Side-chain changes in a minibinder against a Prevotellaceae HD domain-containing protein

An arginine in a surface loop stands out at this site on the target, an HD domain-containing protein from Prevotellaceae. Around it lie a pair of prolines and a patch rich in aromatic side chains. Nothing here has been assayed: all structures and effects on binding are model predictions.

Target sequence: MNRTQRLSQRVIEYYADNAPVASQIMHTQSVAHFARLIAETEGLDNKTCEMMEEAAWLHDIGCPPARQKYGDSKPPHQECEGKRMVHEWLDNDPDFTAKETSWLADAVGGHHRVTEAHRLHFEPLFEADLIVNLFEGYYKPDMAQHFVNSGAVSTSTGLALFEKLFGAK

Starting binder sequence: SLEELEAEAEAEAREELREYGVEDPENVPAESIVFDSGNYYSVLLILDSPDERYLIVIIIEKR

Modelled complex:
């Protein structure tokens, strides 16, 4: 079908083979939904919203090889592995230009770093990942106010969502 | 103790900065907030280098 749908199917199948399947798949699709929602509400063009969703689908693919290689999937390890994997998956895919692949790889390779989110303009992905980690309880609810106060949440939509969902102003 | 808990979490967070290639991670200004999560502690560390603000969550088992 469209390339985002094909990419999401590839990611789902990858996790089926390499990870705790249900929780990783549910996390990833939730981040992809919120990332696209924030991007669209911010008024970003359709191509940017599409790529935001794609980056979200890809963002954690480095976790399985990081665990295999390092015994953990700490952010530096999984970001590095994920960036390499995006290039392995997409460099020869005719549906993705070299520029698109590079941006997706760089977003995956920096997706825990707020300065990279600003530099590469993937704030909707960064904020979506925070929201989903708060919902899943990996981040405690009271952390939400600290994320707002520190500037980790910066889009108008992200700030409105944090206030409505978590009481963080 | 709370002080020992924060020091343990801070040491782990500074190691993560080292893995990112941060120069002199031991001297990056940091603050920590401890959350009691039942069977474990969650510690949010905010570390401010000149180039980046790192937000790192460390999980520490209760003893």
């Amino acid at each position: 079908m469209n390339r985002t749908q094909r990419l999401s199917q590839r990611v789902i199948e990858y996790y089926a083979d390499n990870a705790p399947v249900a929780s990783q798949i549910m996390h990833t699709q939730s981040v992809a939904h919120f990332a696209r929602l924030i991007a669209e509400t911010e008024g970003l063009d359709n191509k940017t919203c599409e790529m935001m969703e794609e980056a979200a689908w890809l963002h954690d693919i480095g976790c399985p090889p990081a665990r295999q290689k390092y015994g953990d999937s700490k952010p530096p390890h999984q970001e590095c592995e994920g960036k390499r994997m995006v290039h392995e998956w997409l460099d020869n895919d005719p549906d993705f230009t070299a520029k698109e692949t590079s941006w997706l790889a760089d977003a995956v390779g920096g997706h825990h770093r707020v300065t990279e989110a600003h530099r590469l303009h993937f704030e909707p992905l960064f904020e979506a990942d925070l929201i989903v980690n708060l919902f899943e309880g990996y981040y405690k609810p009271d952390m939400a106010q600290h994320f707002v106060n520190s500037g980790a949440v910066s889009t108008s939509t992200g700030l409105a969502l944090f206030e409505k969902l978590f009481g963080a102003k | 103790s709370l002080e020992e808990l924060e020091a343990e979490a801070e040491a782990e967070a500074r190691e993560e900065l080292r893995e990112y290639g941060v120069e002199d991670p031991e001297n990056v200004p940091a603050e920590s907030i401890v959350f009691d999560s039942g069977n474990y502690y969650s510690v949010l560390l905010i570390l401010d280098s000149p180039d980046e603000r790192y937000l790192i969550v460390i999980i520490i088992e209760k003893r």

The binder has 63 residues and presents a helix and three strands to the site. Below, residues numbered up to 63 are the binder's, and higher numbers are the target's. Each candidate is made from the best design so far, called the parent, and compared with it.

Candidate 1. I59F changes a third-strand residue that has no steady contact with the target. The candidate ranks better and becomes the parent. F59 lies against Y138, probably because the larger ring reaches a surface that isoleucine cannot. Elsewhere, L55 gains contact with V114, Y40 leaves K140, and E52 loses a hydrogen bond to T115.

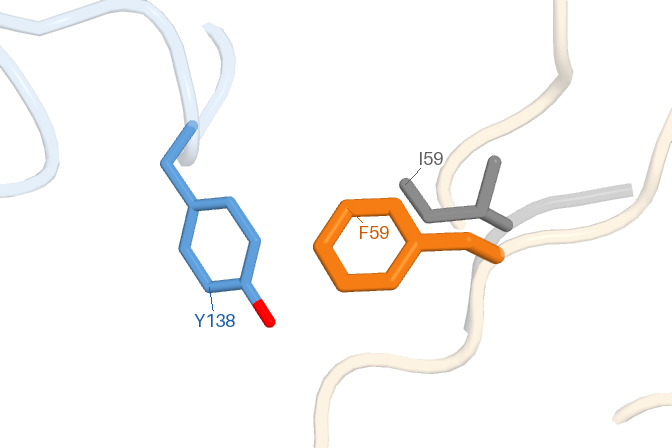
I59F beside target Y138, with the old side chain in gray, the new one in orange and target residues in blue. Throughout, dashed lines are the polar contacts of just the one model drawn; the description keeps to bonds found in a majority of the models.

Candidate 2. I33L alters a first-strand residue resting against H146. The change is predicted to be harmful and is dropped. Leucine still touches H146, so the contacts do not explain the loss. Isoleucine's β-branched shape may suit the strand better.

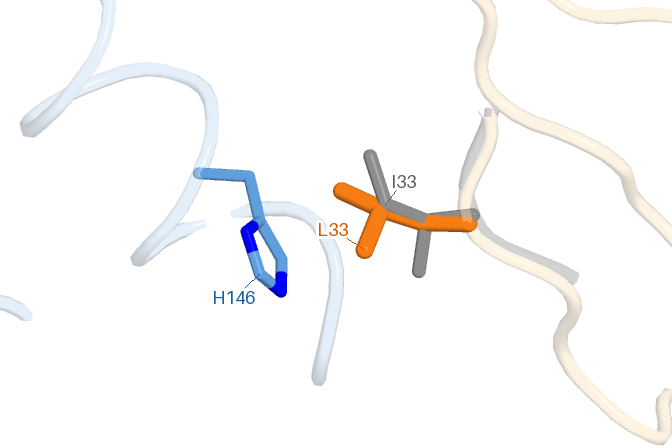
I33L with target H146.

Candidate 3. In Y20W+E31V+E52D, the original Y20 on the helix covers P75, P76, E79 and R113 and hydrogen-bonds to E79. E31 has no lasting partner, while E52 forms a salt bridge with R113 and touches T115. The set is predicted to be tolerated, without a gain, and the parent stays. W20 reproduces the tyrosine's contacts, V31 makes none, and D52 keeps T115 but lacks the salt bridge.

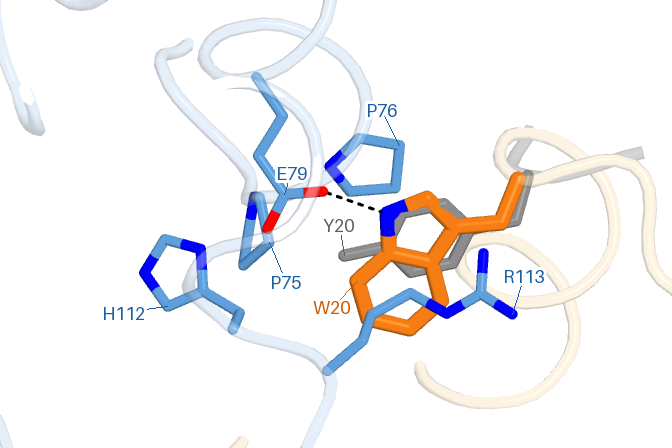
Y20W among target P75, P76, E79, H112 and R113.

Candidate 4. E52D+V57H+F59W changes third-strand residues that meet R113 and T115 (E52), Y139 and M143 (V57), and Y138 (F59). It ranks far worse and is discarded. Yet D52 keeps the salt bridge and hydrogen-bonds to T115, H57 adds Y138, and W59 stays on Y138. These contacts give no clear cause, though a polar histidine may be costly in a largely nonpolar patch.

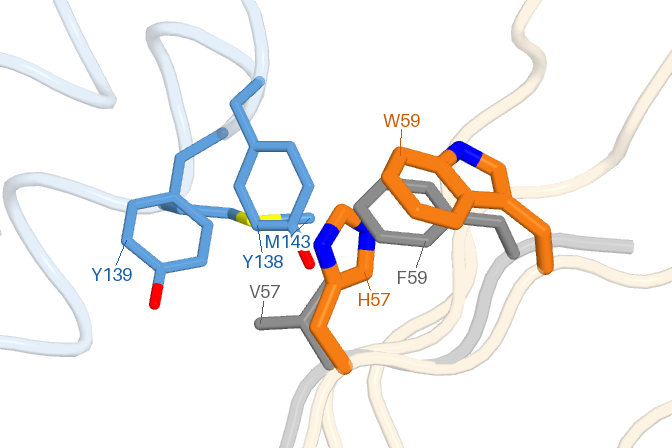
V57H and F59W with target Y138, Y139 and M143.

Candidate 5. F35Y+E52V+V57M adds a hydroxyl to the ring lying across K140, D142, M143 and H146, removes the acid paired with R113, and lengthens the residue on Y139 and M143. The combination is predicted to destabilize the complex severely and is rejected. The binder cannot be placed reliably. Losing the salt bridge may contribute, but the changes cannot be separated.

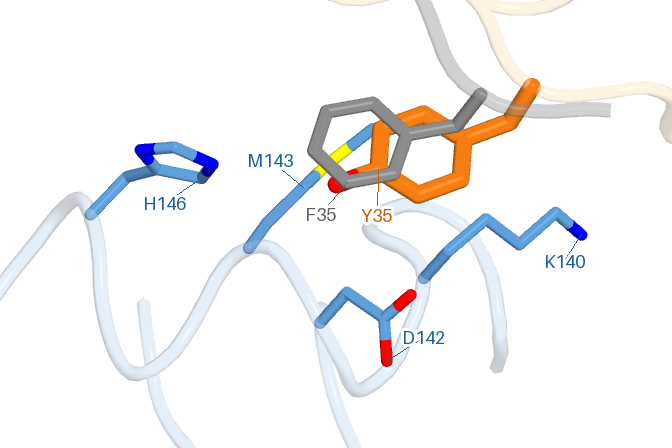
F35Y with target K140, D142, M143 and H146.

Candidate 6. For S42Q+Y54W+L55M, S42 only grazes M143, Y54 grazes R113, and L55 sits against V114, F147 and A152. The candidate ranks about level with the parent, which is retained. Q42 hydrogen-bonds to the backbone of Y138 and K140 and contacts Y139 and M143. W54 leans on R113, and M55 trades V114 for S150. The added contacts may be offset by the cost of ordering longer side chains.

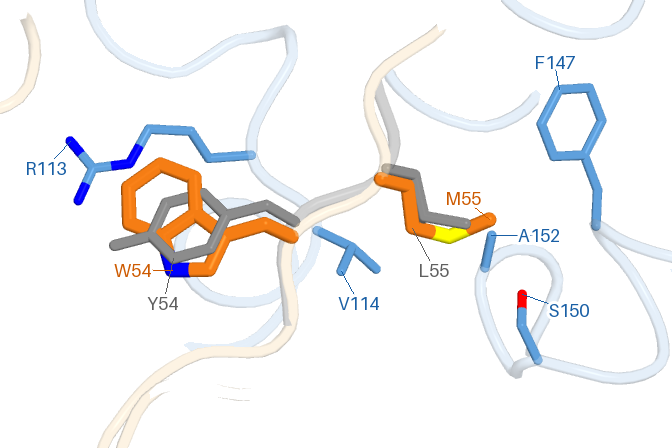
L55M and Y54W with target R113, V114, F147, S150 and A152.

Candidate 7. E6K+Y40E+L45N involves little of the interface: Y40 brushes G137, and neither E6 nor L45 holds a target contact. The candidate is predicted to bind far worse and is set aside. Its position on the target is uncertain. One possibility is that a polar asparagine at 45 weakens the binder's own fold.

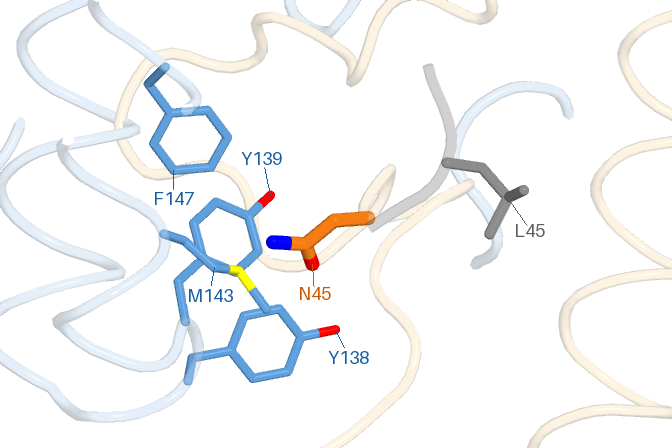
L45N, overlaid on the parent's pose, with target Y138, Y139, M143 and F147.

Candidate 8. D36H+I46L+E52F replaces D36, whose backbone hydrogen-bonds to K140, I46, which skims S150, and E52, the partner of R113. The set is predicted to be highly damaging and is not kept. No dependable binding arrangement emerges. Phenylalanine cannot supply the charge that pairs with R113, although the other changes may share the blame.

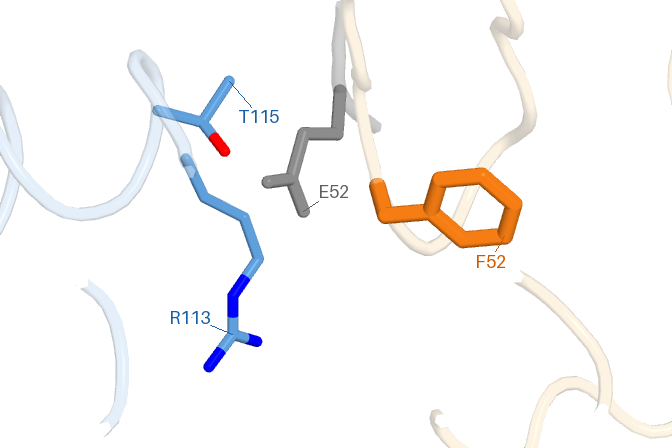
E52F with target R113 and T115.

Candidate 9. Y20W alone enlarges the ring that contacts P75, P76, E79 and R113. It is predicted to be harmless but no improvement, so the parent stands. Tryptophan keeps those contacts and the hydrogen bond to E79. Both side chains offer a flat face for the prolines and a hydrogen-bond donor for the acid, which likely explains their equivalence.

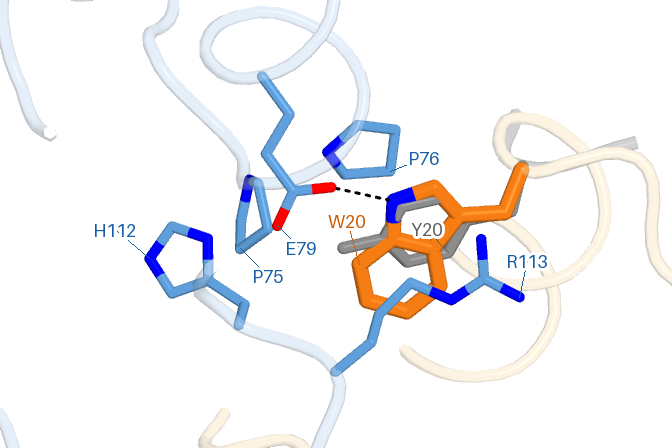
Y20W with target P75, P76, E79, H112 and R113.

Candidate 10. Y20E+F35Y+E52I changes the ring on the prolines, the ring spanning K140 to H146, and the acid at R113. This candidate ranks far below the parent and is dropped. The model finds no convincing placement for it. Plausibly, E20 is repelled by E79 while I52 forfeits the salt bridge, and the part played by Y35 is unresolved.

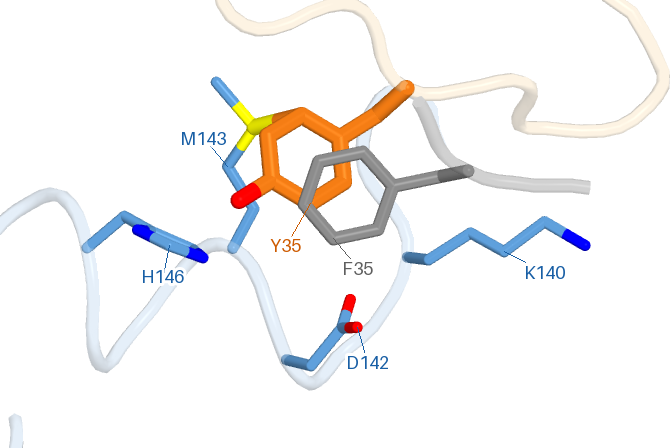
F35Y beside target K140, D142, M143 and H146.

Candidate 11. Y20K+E52K+F59L removes the rings that meet the prolines and Y138, and reverses the charge facing R113. The changes are predicted to be very harmful, and the parent is unchanged. How the binder would sit is unclear. Both lysines could be repelled by R113, and leucine may fall short of Y138.

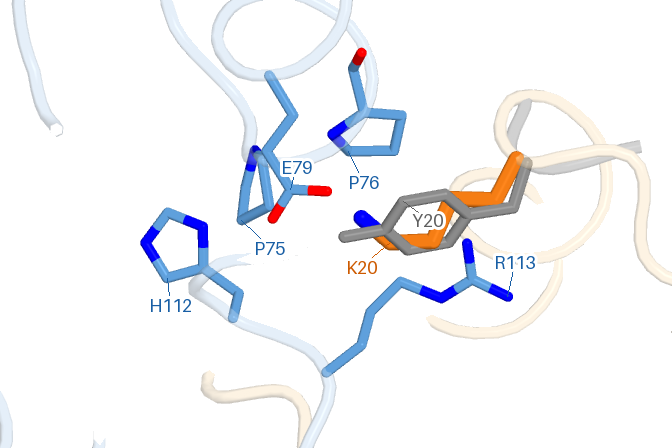
Y20K, overlaid on the parent's pose, with target P75, P76, E79, H112 and R113.

Candidate 12. E16S shortens a helix residue that touches P76. The change is predicted to be tolerated, with essentially no effect, and is not carried forward. Serine still meets P76, suggesting that this contact needs neither length nor charge.

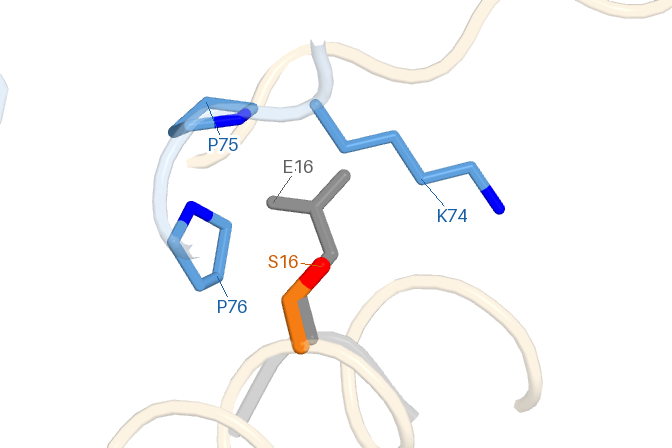
E16S with target K74, P75 and P76.

Candidate 13. L44I moves the branch point of a second-strand residue lying against H146. The candidate is predicted to bind worse, so leucine stays. I44 contacts M143 and F147 instead. S42 gains M143, V57 gains F147, and the R53 backbone bonds to T115, but F35 loses K140 and L55 loses V114. The shifts suggest that this position is sensitive to shape.

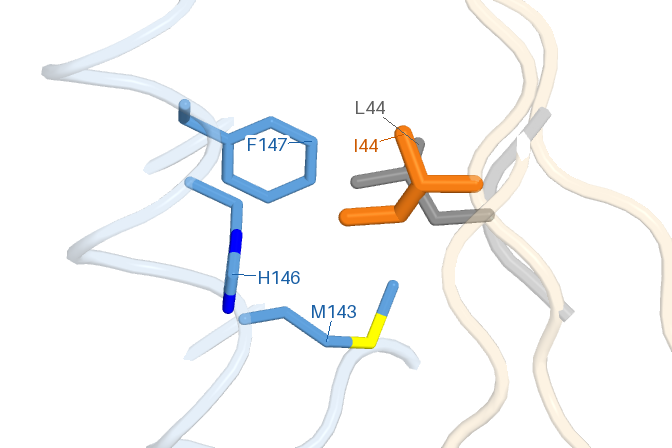
L44I with target M143, H146 and F147.

Candidate 14. Y20F+I33L+F35E removes the hydroxyl available to E79, alters the residue on H146, and replaces the ring spanning K140 to H146. It is predicted to destabilize the complex greatly and is rejected. No trustworthy bound structure results. I33L is already unfavorable alone, and the loss of the E79 bond or a new acid near D142 may add to the damage.

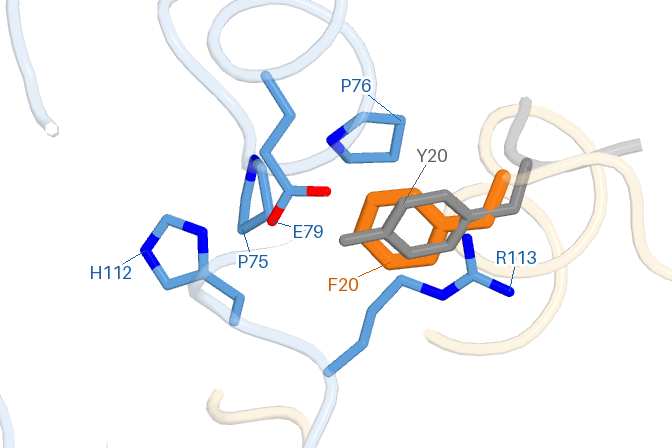
Y20F, overlaid on the parent's pose, with target P75, P76, E79, H112 and R113.

Candidate 15. Y20W+Y40E+E52D changes Y20 on the prolines, E79 and R113, Y40 at the fringe near G137, and E52 at R113 and T115. The combination is predicted to be advantageous and becomes the parent. W20 preserves the tyrosine's contacts, and E40 has no steady partner. D52 keeps the salt bridge and adds a hydrogen bond to T115, while Y54 settles against R113. A closer fit around R113 may be responsible, but no single change earns the credit: Y20W is neutral alone, and the other two also occur in poorly ranked candidates.

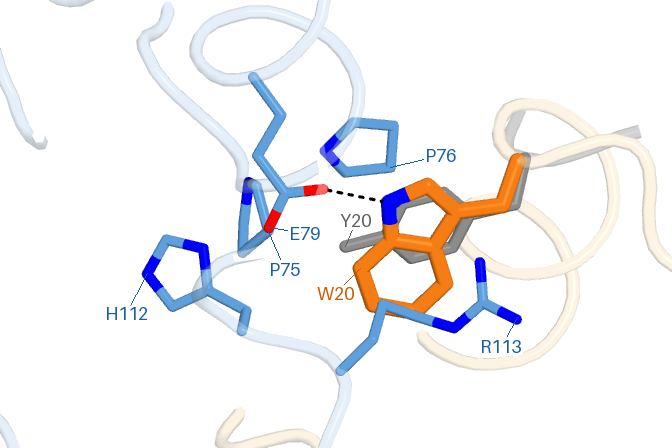
Y20W amid target P75, P76, E79, H112 and R113.

Candidate 16. In E19Q+S42T+R53H, the original E19 touches P76 and hydrogen-bonds to H77, and S42 touches K140. R53 lies against V114, bonds to T115 through its own backbone, and bonds to the backbone of S150. The candidate ranks much worse and is discarded. Its docking is too uncertain to interpret. Histidine may be too short to reach S150, and glutamine may pair less well with H77.

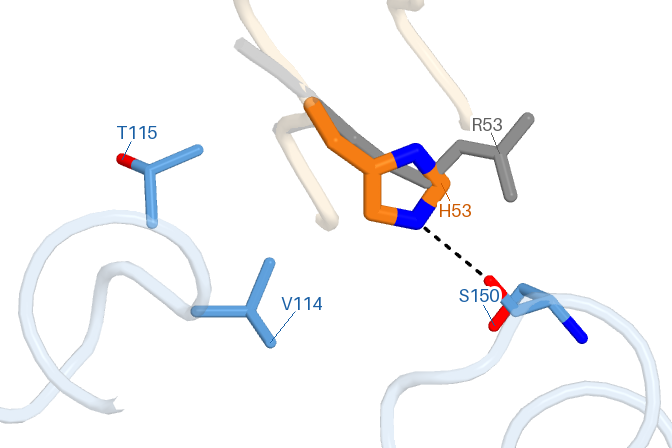
R53H with target V114, T115 and S150.

Candidate 17. L44R puts a long, charged side chain in place of the leucine against H146. The change is predicted to be severely damaging and is dropped. The model no longer settles on a complex. Burying a charge near M143 and F147 is probably costly, and the milder loss with isoleucine suggests that shape matters too.

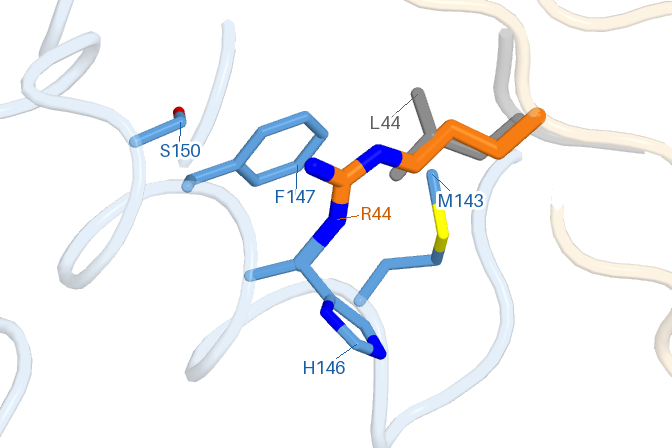
L44R with target M143, H146, F147 and S150.

The best design overall is candidate 15, which carries Y20W+Y40E+E52D+I59F. It ranks far better than the starting binder, and its interface is predicted with confidence.

Final binder sequence: SLEELEAEAEAEAREELREWGVEDPENVPAESIVFDSGNEYSVLLILDSPDDRYLIVIFIEKR

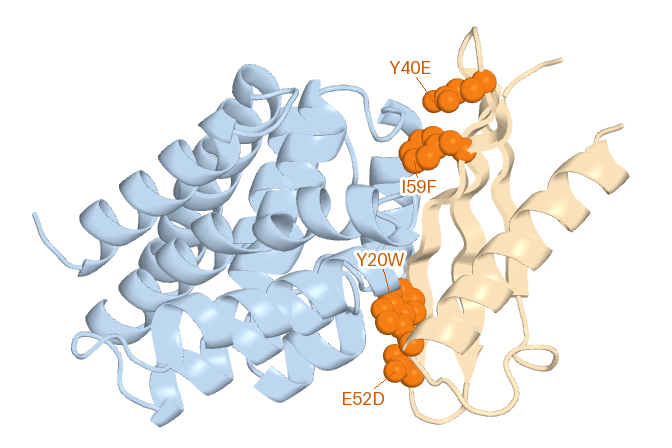
The final complex, with the target in pale blue, the binder in pale orange and side chains that differ from the start as orange spheres.

The predictions favor an aromatic hydrogen-bond donor, tyrosine or tryptophan, at binder position 20, where it covers the target's P75 and P76 and bonds to E79. They favor an acid at 52 facing R113 and T115. Every candidate without one ranks far worse, though each also carries other changes. Phenylalanine at 59 to reach Y138, leucine at 44 and isoleucine at 33 against H146 have the most direct support, all from single changes.

The best design also keeps F35, L55 and V57 on the surface around Y139, M143 and F147, with E19 bonding to H77 and R53 to S150. None of these is tested alone. Position 16 accepts a small polar residue. The predictions argue against arginine at 44 and against swapping leucine and isoleucine at 33 or 44. Less certainly, they disfavor charge at 20 or 35 and added bulk at 57.